# Changing an antibody Fv against acyl carrier protein

The target is acyl carrier protein from Alphaproteobacteria.

Target sequence: MNDITAEVRDIIVFHLGVPEAKITHDARFKDDLGADSLDLVEIVMTCEERFDLEIPTKAAVTLATVGDVVRYIETRQAEPAAPAKSVAVRRPRLSFG

Starting Fv, numbered sequentially along each chain: VH: DVQLQESGPSLVKPSQTLSLTCSVTGDSITSNLWSWIRKFPGNRLEYMGYVRGDGSSVYNPSLKSRISITRDTSKNQYYLDLNSVTTEDTATYYCANSPLEYWGQGTLVTVSA VL: DIVLTQSPATLSVTPGNSVSLSCRASQSVSTVLHWYQQKSHESPRLLIKAASVLMSGIPSRFSGSGSGTDFTLSINSVETEDFGMYFCQQLLSLPFTFGGGTKLEIK

Structure prediction before any mutation:
């Protein structure tokens, strides 16, 4: 099990209080884990902070399962070090306060 | 109904390893995240870390060089080992499930020469 | 580390009156903040998760509010069994820090 999957499950357990065993790759946040819309927003925001990445609202609404979240994070972290015109331009939300 | 119980020595000498056991009933150790928290004199609480059901652990960065949290699924127990203790490690130690809903009764460990 | 500052440190109240306890975070924790009660010689008891979600079995006179950096625990019509220590904790990022506590005592 990779670190991303383990960390995402940790976040879900700490936030929802569901048993870790229920948090499978195919588990659905609403139907299987009992998350409401507020829970999902908070889980997504925690993931953004934990993994230092952005999950725009358009992307967040497509993340129905635990596996969807893990795959999204894996894709964003697996991006090669591309030539970036503004690699350090992604600012923390707190930098413009 | 989950129940947690800490056990271990109440007195540890400086430079030794503080070792505690948490016995869990009412849930399988493999189905949750299992935490250690300590409370210092003066009511300051510190989250120490947790062990996952698969045996991997996550630690408070300030303790990472000294701490080990492990588990034994056959005994349904998990453990705290804190190396190289000083008098600053004197505290009441608690075990707890996630989301920190069920806590053990706590055990006072005094570090003294 | 995210620092949680609780105020006041001690709050004296006559039973039947209402109180509010403050928890302020050094940076935003969204709503990922829990409230605990600890009475003398007891273990902490989770009252409220996620800033505002009352745990099962906790009296409805307890409520929580806030998001970001400012959080409040309110107790409507304090009862004698409510006296003790109250702690907040953030679970947004490691280490999952606690506030310094507010002692609620009888006036």
């Amino acid at each position: 099990m990779n670190d991303i999957t383990a960390e995402v499950r940790d976040i879900i357990v700490f936030h929802l209080g569901v048993p870790e065993a229920k948090i499978t790759h195919d588990a659905r946040f609403k139907d299987d884990l009992g998350a409401d819309s507020l829970d999902l927003v908070e889980i997504v925001m925690t993931c953004e902070e934990r993994f230092d990445l952005e999950i725009p609202t358009k992307a967040a609404v497509t993340l129905a399962t635990v596996g969807d979240v893990v795959r999204y994070i894996e894709t964003r972290q697996a991006e090669p070090a591309a030539p970036a015109k503004s690699v350090a331009v992604r600012r923390p939300r707190l930098s413009f306060g | 109904d989950v129940q947690l119980q800490e056990s271990g020595p109440s007195l540890v000498k400086p430079s030794q390893t503080l070792s505690l056991t948490c016995s869990v009933t009412g849930d399988s150790i493999t189905s949750n995240l299992w935490s250690w928290i300590r409370k210092f004199p003066g009511n300051r609480l510190e989250y120490m870390g947790y062990v996952r059901g698969d045996g991997s652990s996550v630690y408070n960065p300030s303790l990472k060089s000294r701490i080990s949290i492990t588990r034994d699924t056959s005994k349904n127990q998990y453990y705290l080992d804190l190396n190289s203790v000083t008098t600053e490690d004197t505290a009441t130690y608690y075990c707890a499930n996630s989301p920190l809903e069920y806590w053990g009764q706590g055990t006072l460990v005094t570090v003294s020469a | 580390d995210i620092v949680l500052t609780q105020s006041p440190a001690t709050l004296s109240v006559t039973p039947g009156n209402s109180v509010s306890l403050s928890c302020r975070a050094s940076q935003s924790v969204s709503t990922v903040l829990h409230w605990y009660q600890q009475k003398s010689h007891e273990s902490p008891r989770l009252l409220i998760k996620a800033a505002s979600v009352l745990m099962s079995g906790i009296p409805s006179r307890f409520s929580g509010s806030g998001s970001g950096t400012d959080f409040t625990l309110s107790i409507n019509s304090v009862e004698t069994e409510d006296f003790g220590m109250y702690f907040c904790q953030q679970l947004l990022s490691l280490p999952f820090t606690f506030g310094g506590g507010t002692k609620l005592e009888i006036k």

All structures, and all gains, losses and ties described here, are computed estimates rather than measurements.

## Heavy-chain Ser31→Val and Tyr50→Ile

Problem: The starting Fv is the first template, the design to beat. How do these CDR-H1 and CDR-H2 changes fare?

Solution: The variant ranks far worse, with no reliable pose. In the template, Ser31 shares a backbone hydrogen bond with target Glu20, while Tyr50 hydrogen-bonds to target Asp10 and rests against Phe14. Isoleucine lacks both hydroxyl and ring, a plausible cost.

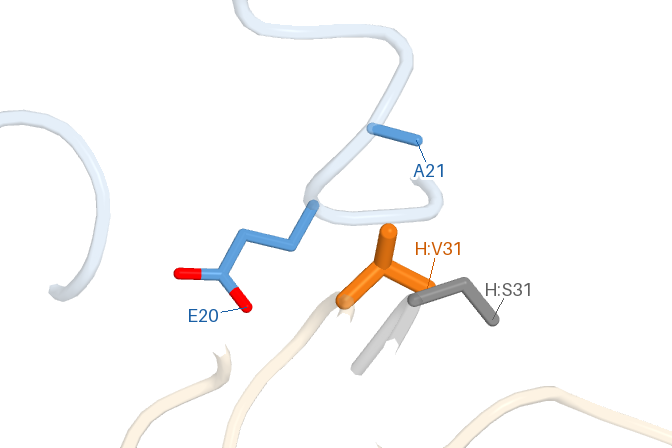
Heavy-chain Ser31→Val overlaid on the template's pose near target Glu20 and Ala21, with the old side chain gray, the new orange and target residues blue. Dashes in these pictures mark polar contacts in a single prediction; a bond that most other predictions lack is treated as absent in the text.

## Light-chain Val32→Ile and Leu94→Ile

Problem: What do isoleucines in CDR-L1 and CDR-L3 do?

Solution: The variant scores above the template and replaces it. Val32 only grazed target Thr46, whereas the longer Ile32 lies against His15 and Glu42. Ile94 meets target Arg50, where leucine had no lasting contact. Either gain could be responsible.

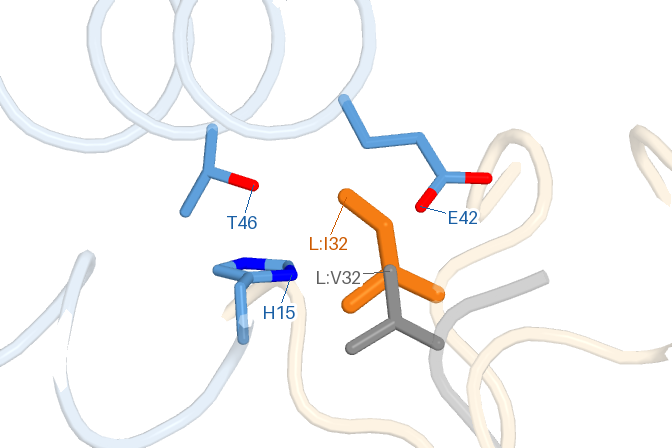
Light-chain Val32→Ile with target His15, Glu42 and Thr46.

## Heavy-chain Arg52→Tyr and light-chain Ile32→Leu

Problem: How does a ring in CDR-H2 fare alongside leucine in CDR-L1?

Solution: The variant comes out far behind and cannot be placed confidently. Arg52 lies against target Ala6 and forms a salt bridge with Asp10, which neutral tyrosine cannot do. Leucine's different branching may also disturb the fit against target His15.

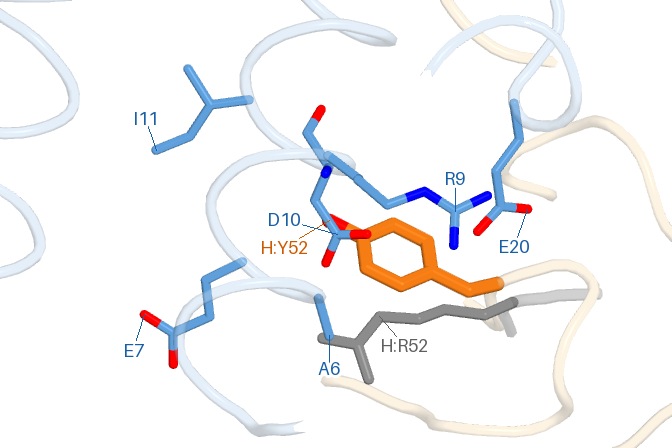
Heavy-chain Arg52→Tyr overlaid on the template's pose near target Ala6, Glu7 and Asp10.

## Heavy-chain Leu33→Phe and Tyr50→Met

Problem: What if CDR-H1 gains a ring and CDR-H2 loses one?

Solution: This is expected to hurt badly, and no dependable pose emerges. Leu33 nestles against target Asp10, Val13 and Phe14, where phenylalanine may be too bulky. Methionine gives up Tyr50's hydrogen bond to Asp10.

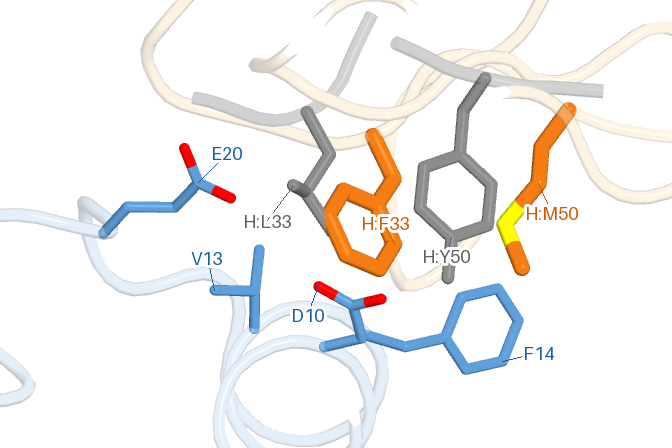
Heavy-chain Leu33→Phe and Tyr50→Met with target Asp10, Val13 and Phe14.

## Light-chain Thr31→Lys and Ala50→Ile

Problem: How do larger side chains in CDR-L1 and CDR-L2 compare?

Solution: They score far below the template, leaving the pose uncertain. Thr31 hydrogen-bonds to target Glu42, which Ala50 only brushes. Lysine complements glutamate's charge, but may be too long here, or isoleucine may crowd the site.

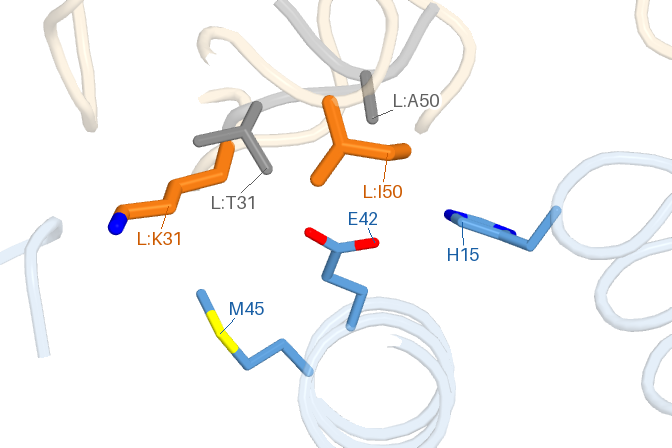
Light-chain Thr31→Lys and Ala50→Ile with target His15, Glu42 and Met45.

## Heavy-chain Ser31→Arg and light-chain Ala50→Gln

Problem: What follows from long polar side chains in CDR-H1 and CDR-L2?

Solution: The variant ranks about level, so the template stays. Gln50 hydrogen-bonds to target His15 and Asp39. However, light-chain Ile32 loses its contact with His15, and Arg31 merely skims target Glu20 without the backbone bond. Gains and losses may cancel.

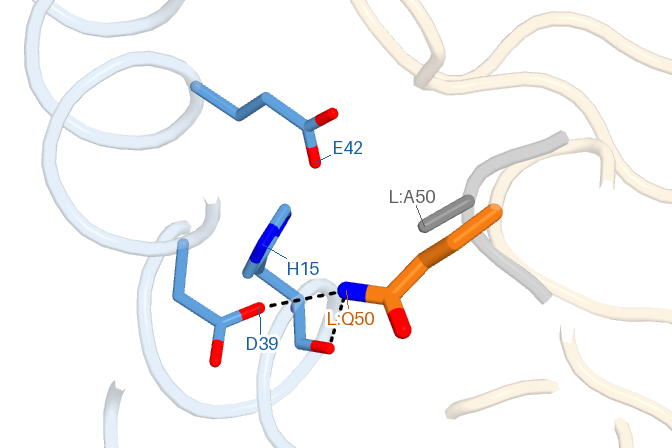
Light-chain Ala50→Gln with target His15, Asp39 and Glu42.

## Heavy-chain Tyr50→Arg and light-chain Ser30→Gly

Problem: How does a positive charge in CDR-H2 fare with glycine in CDR-L1?

Solution: The pair ranks far worse and yields no trustworthy pose. Arginine could in principle pair with target Asp10, but lacks Tyr50's ring against Phe14. Glycine removes the side chain where Ser30 meets target Met45.

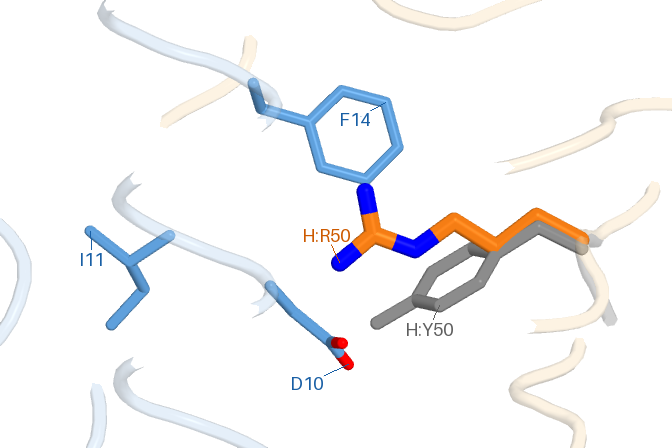
Heavy-chain Tyr50→Arg overlaid on the template's pose near target Asp10, Ile11 and Phe14.

## Heavy-chain Ser35→Asn and Arg52→Asn

Problem: What do asparagines in CDR-H1 and CDR-H2 do?

Solution: They come out far behind, without a settled pose. Ser35 has no stable target contact to lose. Short, neutral Asn52 cannot keep the salt bridge to target Asp10, the likelier cause, although Asn35 could disturb the antibody itself.

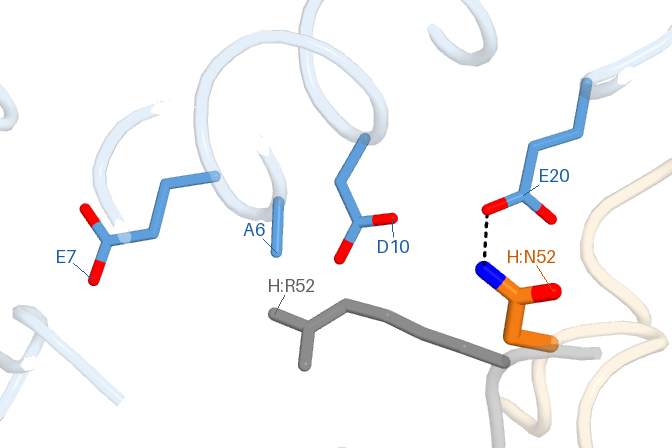
Heavy-chain Arg52→Asn with target Ala6, Glu7, Asp10 and Glu20.

## Heavy-chain Leu33→Gly and light-chain Leu92→Tyr

Problem: What if one leucine shrinks in CDR-H1 and another grows in CDR-L3?

Solution: The variant scores far below the template, and its placement is unreliable. Glycine removes the nonpolar surface covering target Val13 and Phe14. Tyrosine may overfill the space that Leu92 occupies against target Thr46 and Glu49.

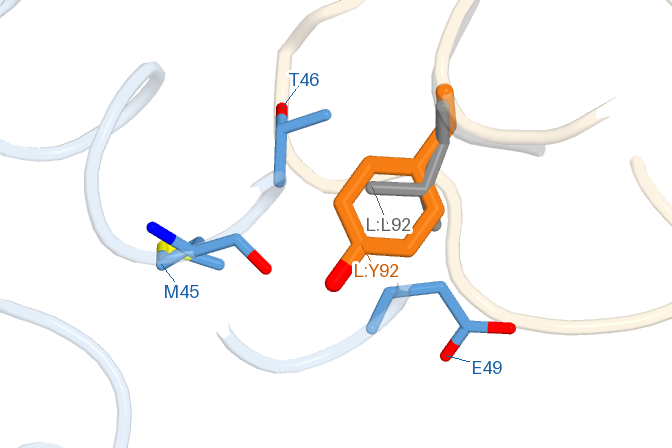
Light-chain Leu92→Tyr overlaid on the template's pose near target Met45, Thr46 and Glu49.

## Heavy-chain Tyr50→Leu and Arg52→Val

Problem: How does a more aliphatic CDR-H2 compare?

Solution: It ranks far worse, with no convincing pose. Neither new side chain can supply the hydrogen bond or salt bridge to target Asp10, probably leaving its carboxylate poorly satisfied.

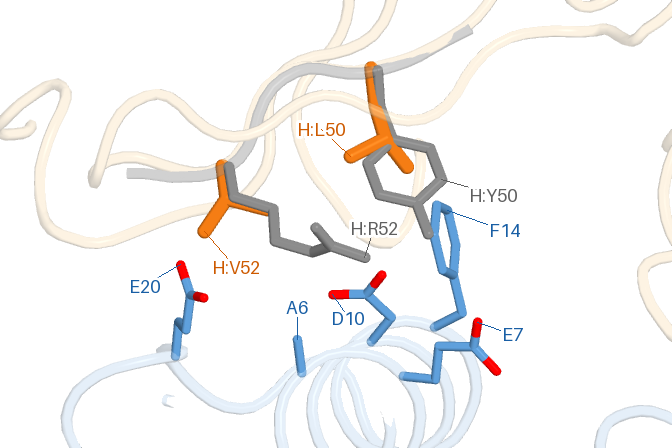
Heavy-chain Tyr50→Leu and Arg52→Val overlaid on the template's pose near target Ala6, Asp10 and Phe14.

## Heavy-chain Arg52→Lys and light-chain Ser93→Phe

Problem: What comes of lysine in CDR-H2 with a ring in CDR-L3?

Solution: The changes are expected to hurt greatly, and the pose is unresolved. Lysine keeps the charge but lacks arginine's flat, forked tip for engaging target Asp10. Alternatively, phenylalanine may not fit where Ser93 grazes target Glu49.

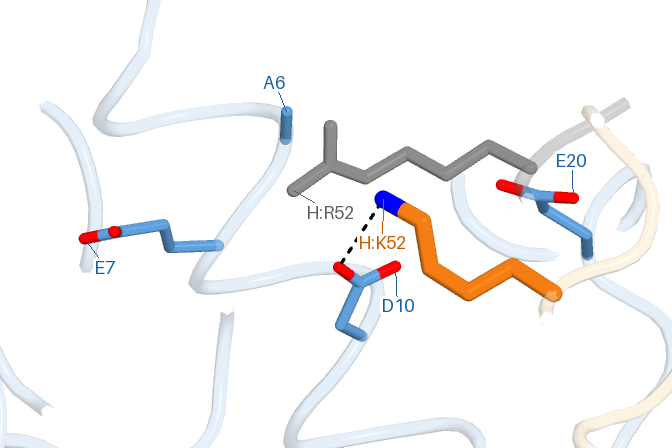
Heavy-chain Arg52→Lys with target Ala6, Glu7, Asp10 and Glu20.

## Light-chain Leu91→Tyr and Ser93→Ala

Problem: How does CDR-L3 respond to one larger and one smaller residue?

Solution: The variant comes out far ahead and becomes the template. Leu91 lay against target Phe14; Tyr91 instead meets His15 and makes a backbone hydrogen bond with Arg50. Ala93 lightly touches target Glu49 and Arg50. Heavy-chain Gly53 gains a backbone hydrogen bond with target Glu20, and heavy-chain Pro99 reaches Phe14, suggesting that the whole Fv seats better.

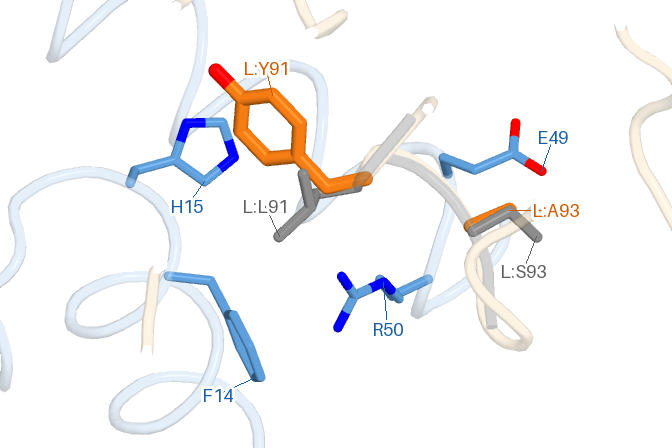
Light-chain Leu91→Tyr and Ser93→Ala with target Phe14, His15, Glu49 and Arg50.

## Heavy-chain Asp54→Val and Ser98→Tyr

Problem: What do more hydrophobic residues in CDR-H2 and CDR-H3 do?

Solution: They score far below the template, with no credible pose. Asp54 only brushes target Met1, but Ser98 sits against Phe14. Several binder residues already surround that ring, so tyrosine may find no room.

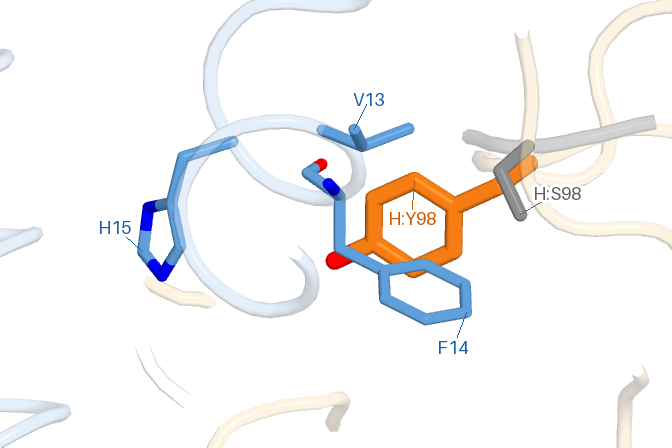
Heavy-chain Ser98→Tyr overlaid on the template's pose near target Val13, Phe14 and His15.

## Light-chain Ile32→Tyr and Ala93→Val

Problem: How does added bulk in CDR-L1 and CDR-L3 fare?

Solution: The variant ranks far worse and cannot be positioned reliably. Tyrosine may overfill Ile32's place against target His15 and Glu42, while branched valine may crowd Glu49 and Arg50.

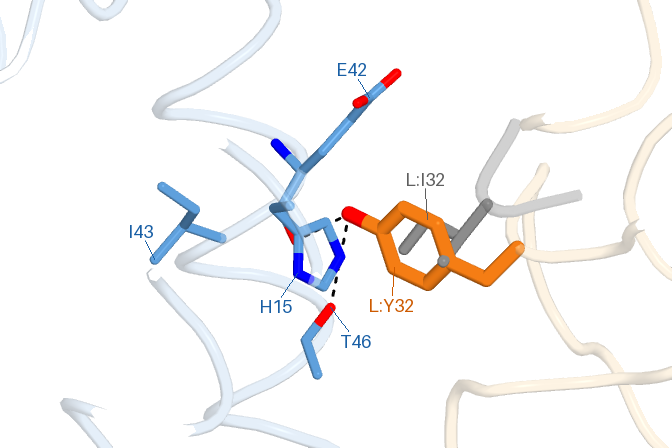
Light-chain Ile32→Tyr with target His15, Glu42, Ile43 and Thr46.

## Light-chain Tyr91→Asp and Phe96→Trp

Problem: What if CDR-L3 takes an acid and a larger ring?

Solution: It falls far behind in the prediction, with the pose in doubt. Aspartate removes the ring against target His15 and brings negative charge toward an acidic surface. Tryptophan may be too large for Phe96's place against target Phe14.

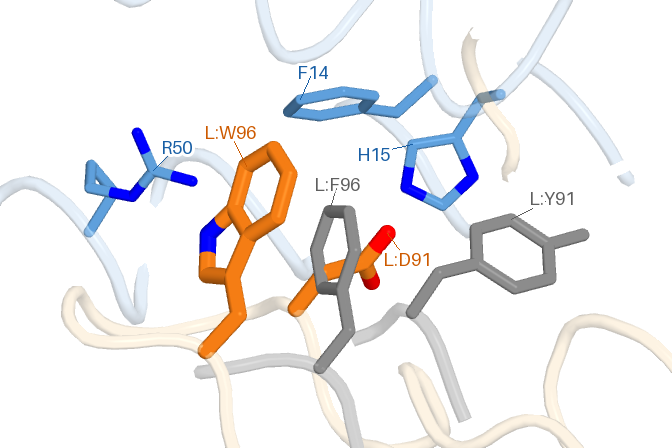
Light-chain Tyr91→Asp and Phe96→Trp with target Phe14, His15 and Arg50.

## Light-chain Ser30→Leu and Tyr91→Phe

Problem: What happens when CDR-L1 and CDR-L3 each lose a hydroxyl?

Solution: The variant scores far below the template. Leu30 still meets target Met45, and Phe91 lies against Phe14 and His15. The backbone hydrogen bond with target Arg50 disappears, as does heavy-chain Pro99's contact with Gly17. These modest shifts do not clearly explain so large a drop.

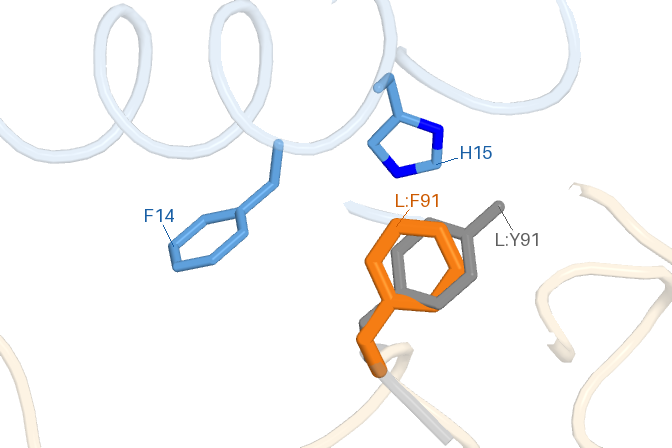
Light-chain Tyr91→Phe with target Phe14 and His15.

## Heavy-chain Thr30→Ser and light-chain Ile32→Asn

Problem: How do small polar residues in CDR-H1 and CDR-L1 compare?

Solution: They rank worse. Heavy-chain position 30 skims target Glu20 either way. Asn32 hydrogen-bonds to target Thr46 but gives up the fit against His15 and Glu42. That loss seems to outweigh new contacts from heavy-chain Arg52 to Ala6, light-chain Thr31 to Glu42 and light-chain Tyr91 to Phe14.

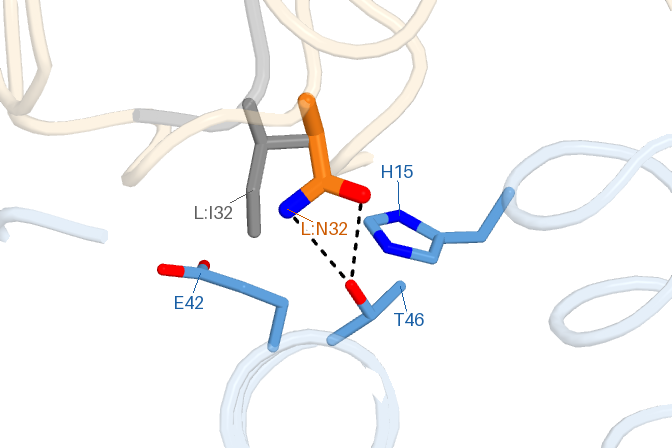
Light-chain Ile32→Asn with target His15, Glu42 and Thr46.

## Heavy-chain Ile29→Val and Pro99→Asn

Problem: What do a shorter CDR-H1 side chain and an amide in CDR-H3 do?

Solution: They are expected to help, and the variant becomes the template. Position 29 makes no lasting target contact either way. Asn99 only grazes target Phe14 and Gly17, which proline lay against, and light-chain Tyr91 loses its backbone bond with Arg50. The contacts do not explain the gain.

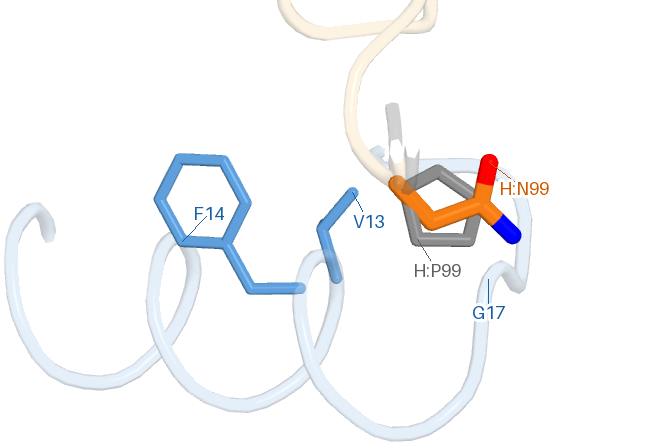
Heavy-chain Pro99→Asn with target Val13, Phe14 and Gly17.

## The final design

The best design carries heavy-chain Ile29→Val and Pro99→Asn with light-chain Val32→Ile, Leu91→Tyr, Ser93→Ala and Leu94→Ile. It ranks far better than the start, and its predicted interface is confident.

Final sequence: VH: DVQLQESGPSLVKPSQTLSLTCSVTGDSVTSNLWSWIRKFPGNRLEYMGYVRGDGSSVYNPSLKSRISITRDTSKNQYYLDLNSVTTEDTATYYCANSNLEYWGQGTLVTVSA VL: DIVLTQSPATLSVTPGNSVSLSCRASQSVSTILHWYQQKSHESPRLLIKAASVLMSGIPSRFSGSGSGTDFTLSINSVETEDFGMYFCQQYLAIPFTFGGGTKLEIK

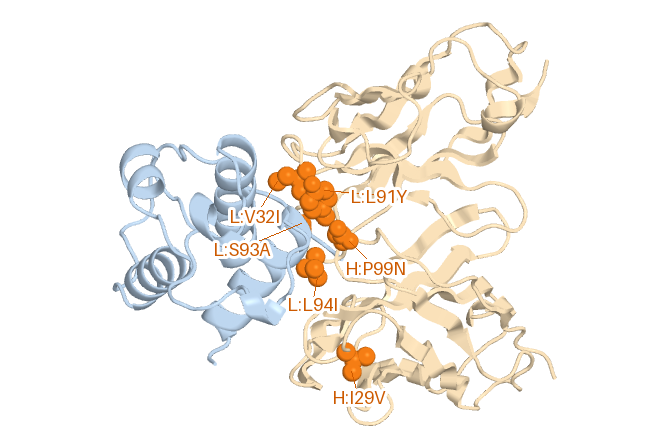
The final complex, with the target pale blue, the binder pale orange and side chains that differ from the start as orange spheres.

## What this target wants

Because changes came in pairs, preferences at single positions are inferences. At target Asp10, the predictions favor a hydrogen-bonding ring and a positive partner, heavy-chain Tyr50 and Arg52; every variant replacing either ranks far worse. Around target Phe14, they favor the nonpolar heavy-chain Leu33 and light-chain Phe96, with a small residue at heavy-chain 98. Heavy-chain Ser31 and Gly53 hold target Glu20 through backbone hydrogen bonds.

In the light chain, the predictions favor Ile32 and Tyr91 against target His15, Thr31 hydrogen-bonding to Glu42, and small Ser30 beside Met45. Aliphatic Leu92, Ala93 and Ile94 cover target Thr46, Glu49 and Arg50.

They disfavor stripping Asp10 of its polar partners, adding bulk around Phe14 or at light-chain 32, 92 and 93, and trading a close nonpolar fit for a hydrogen bond.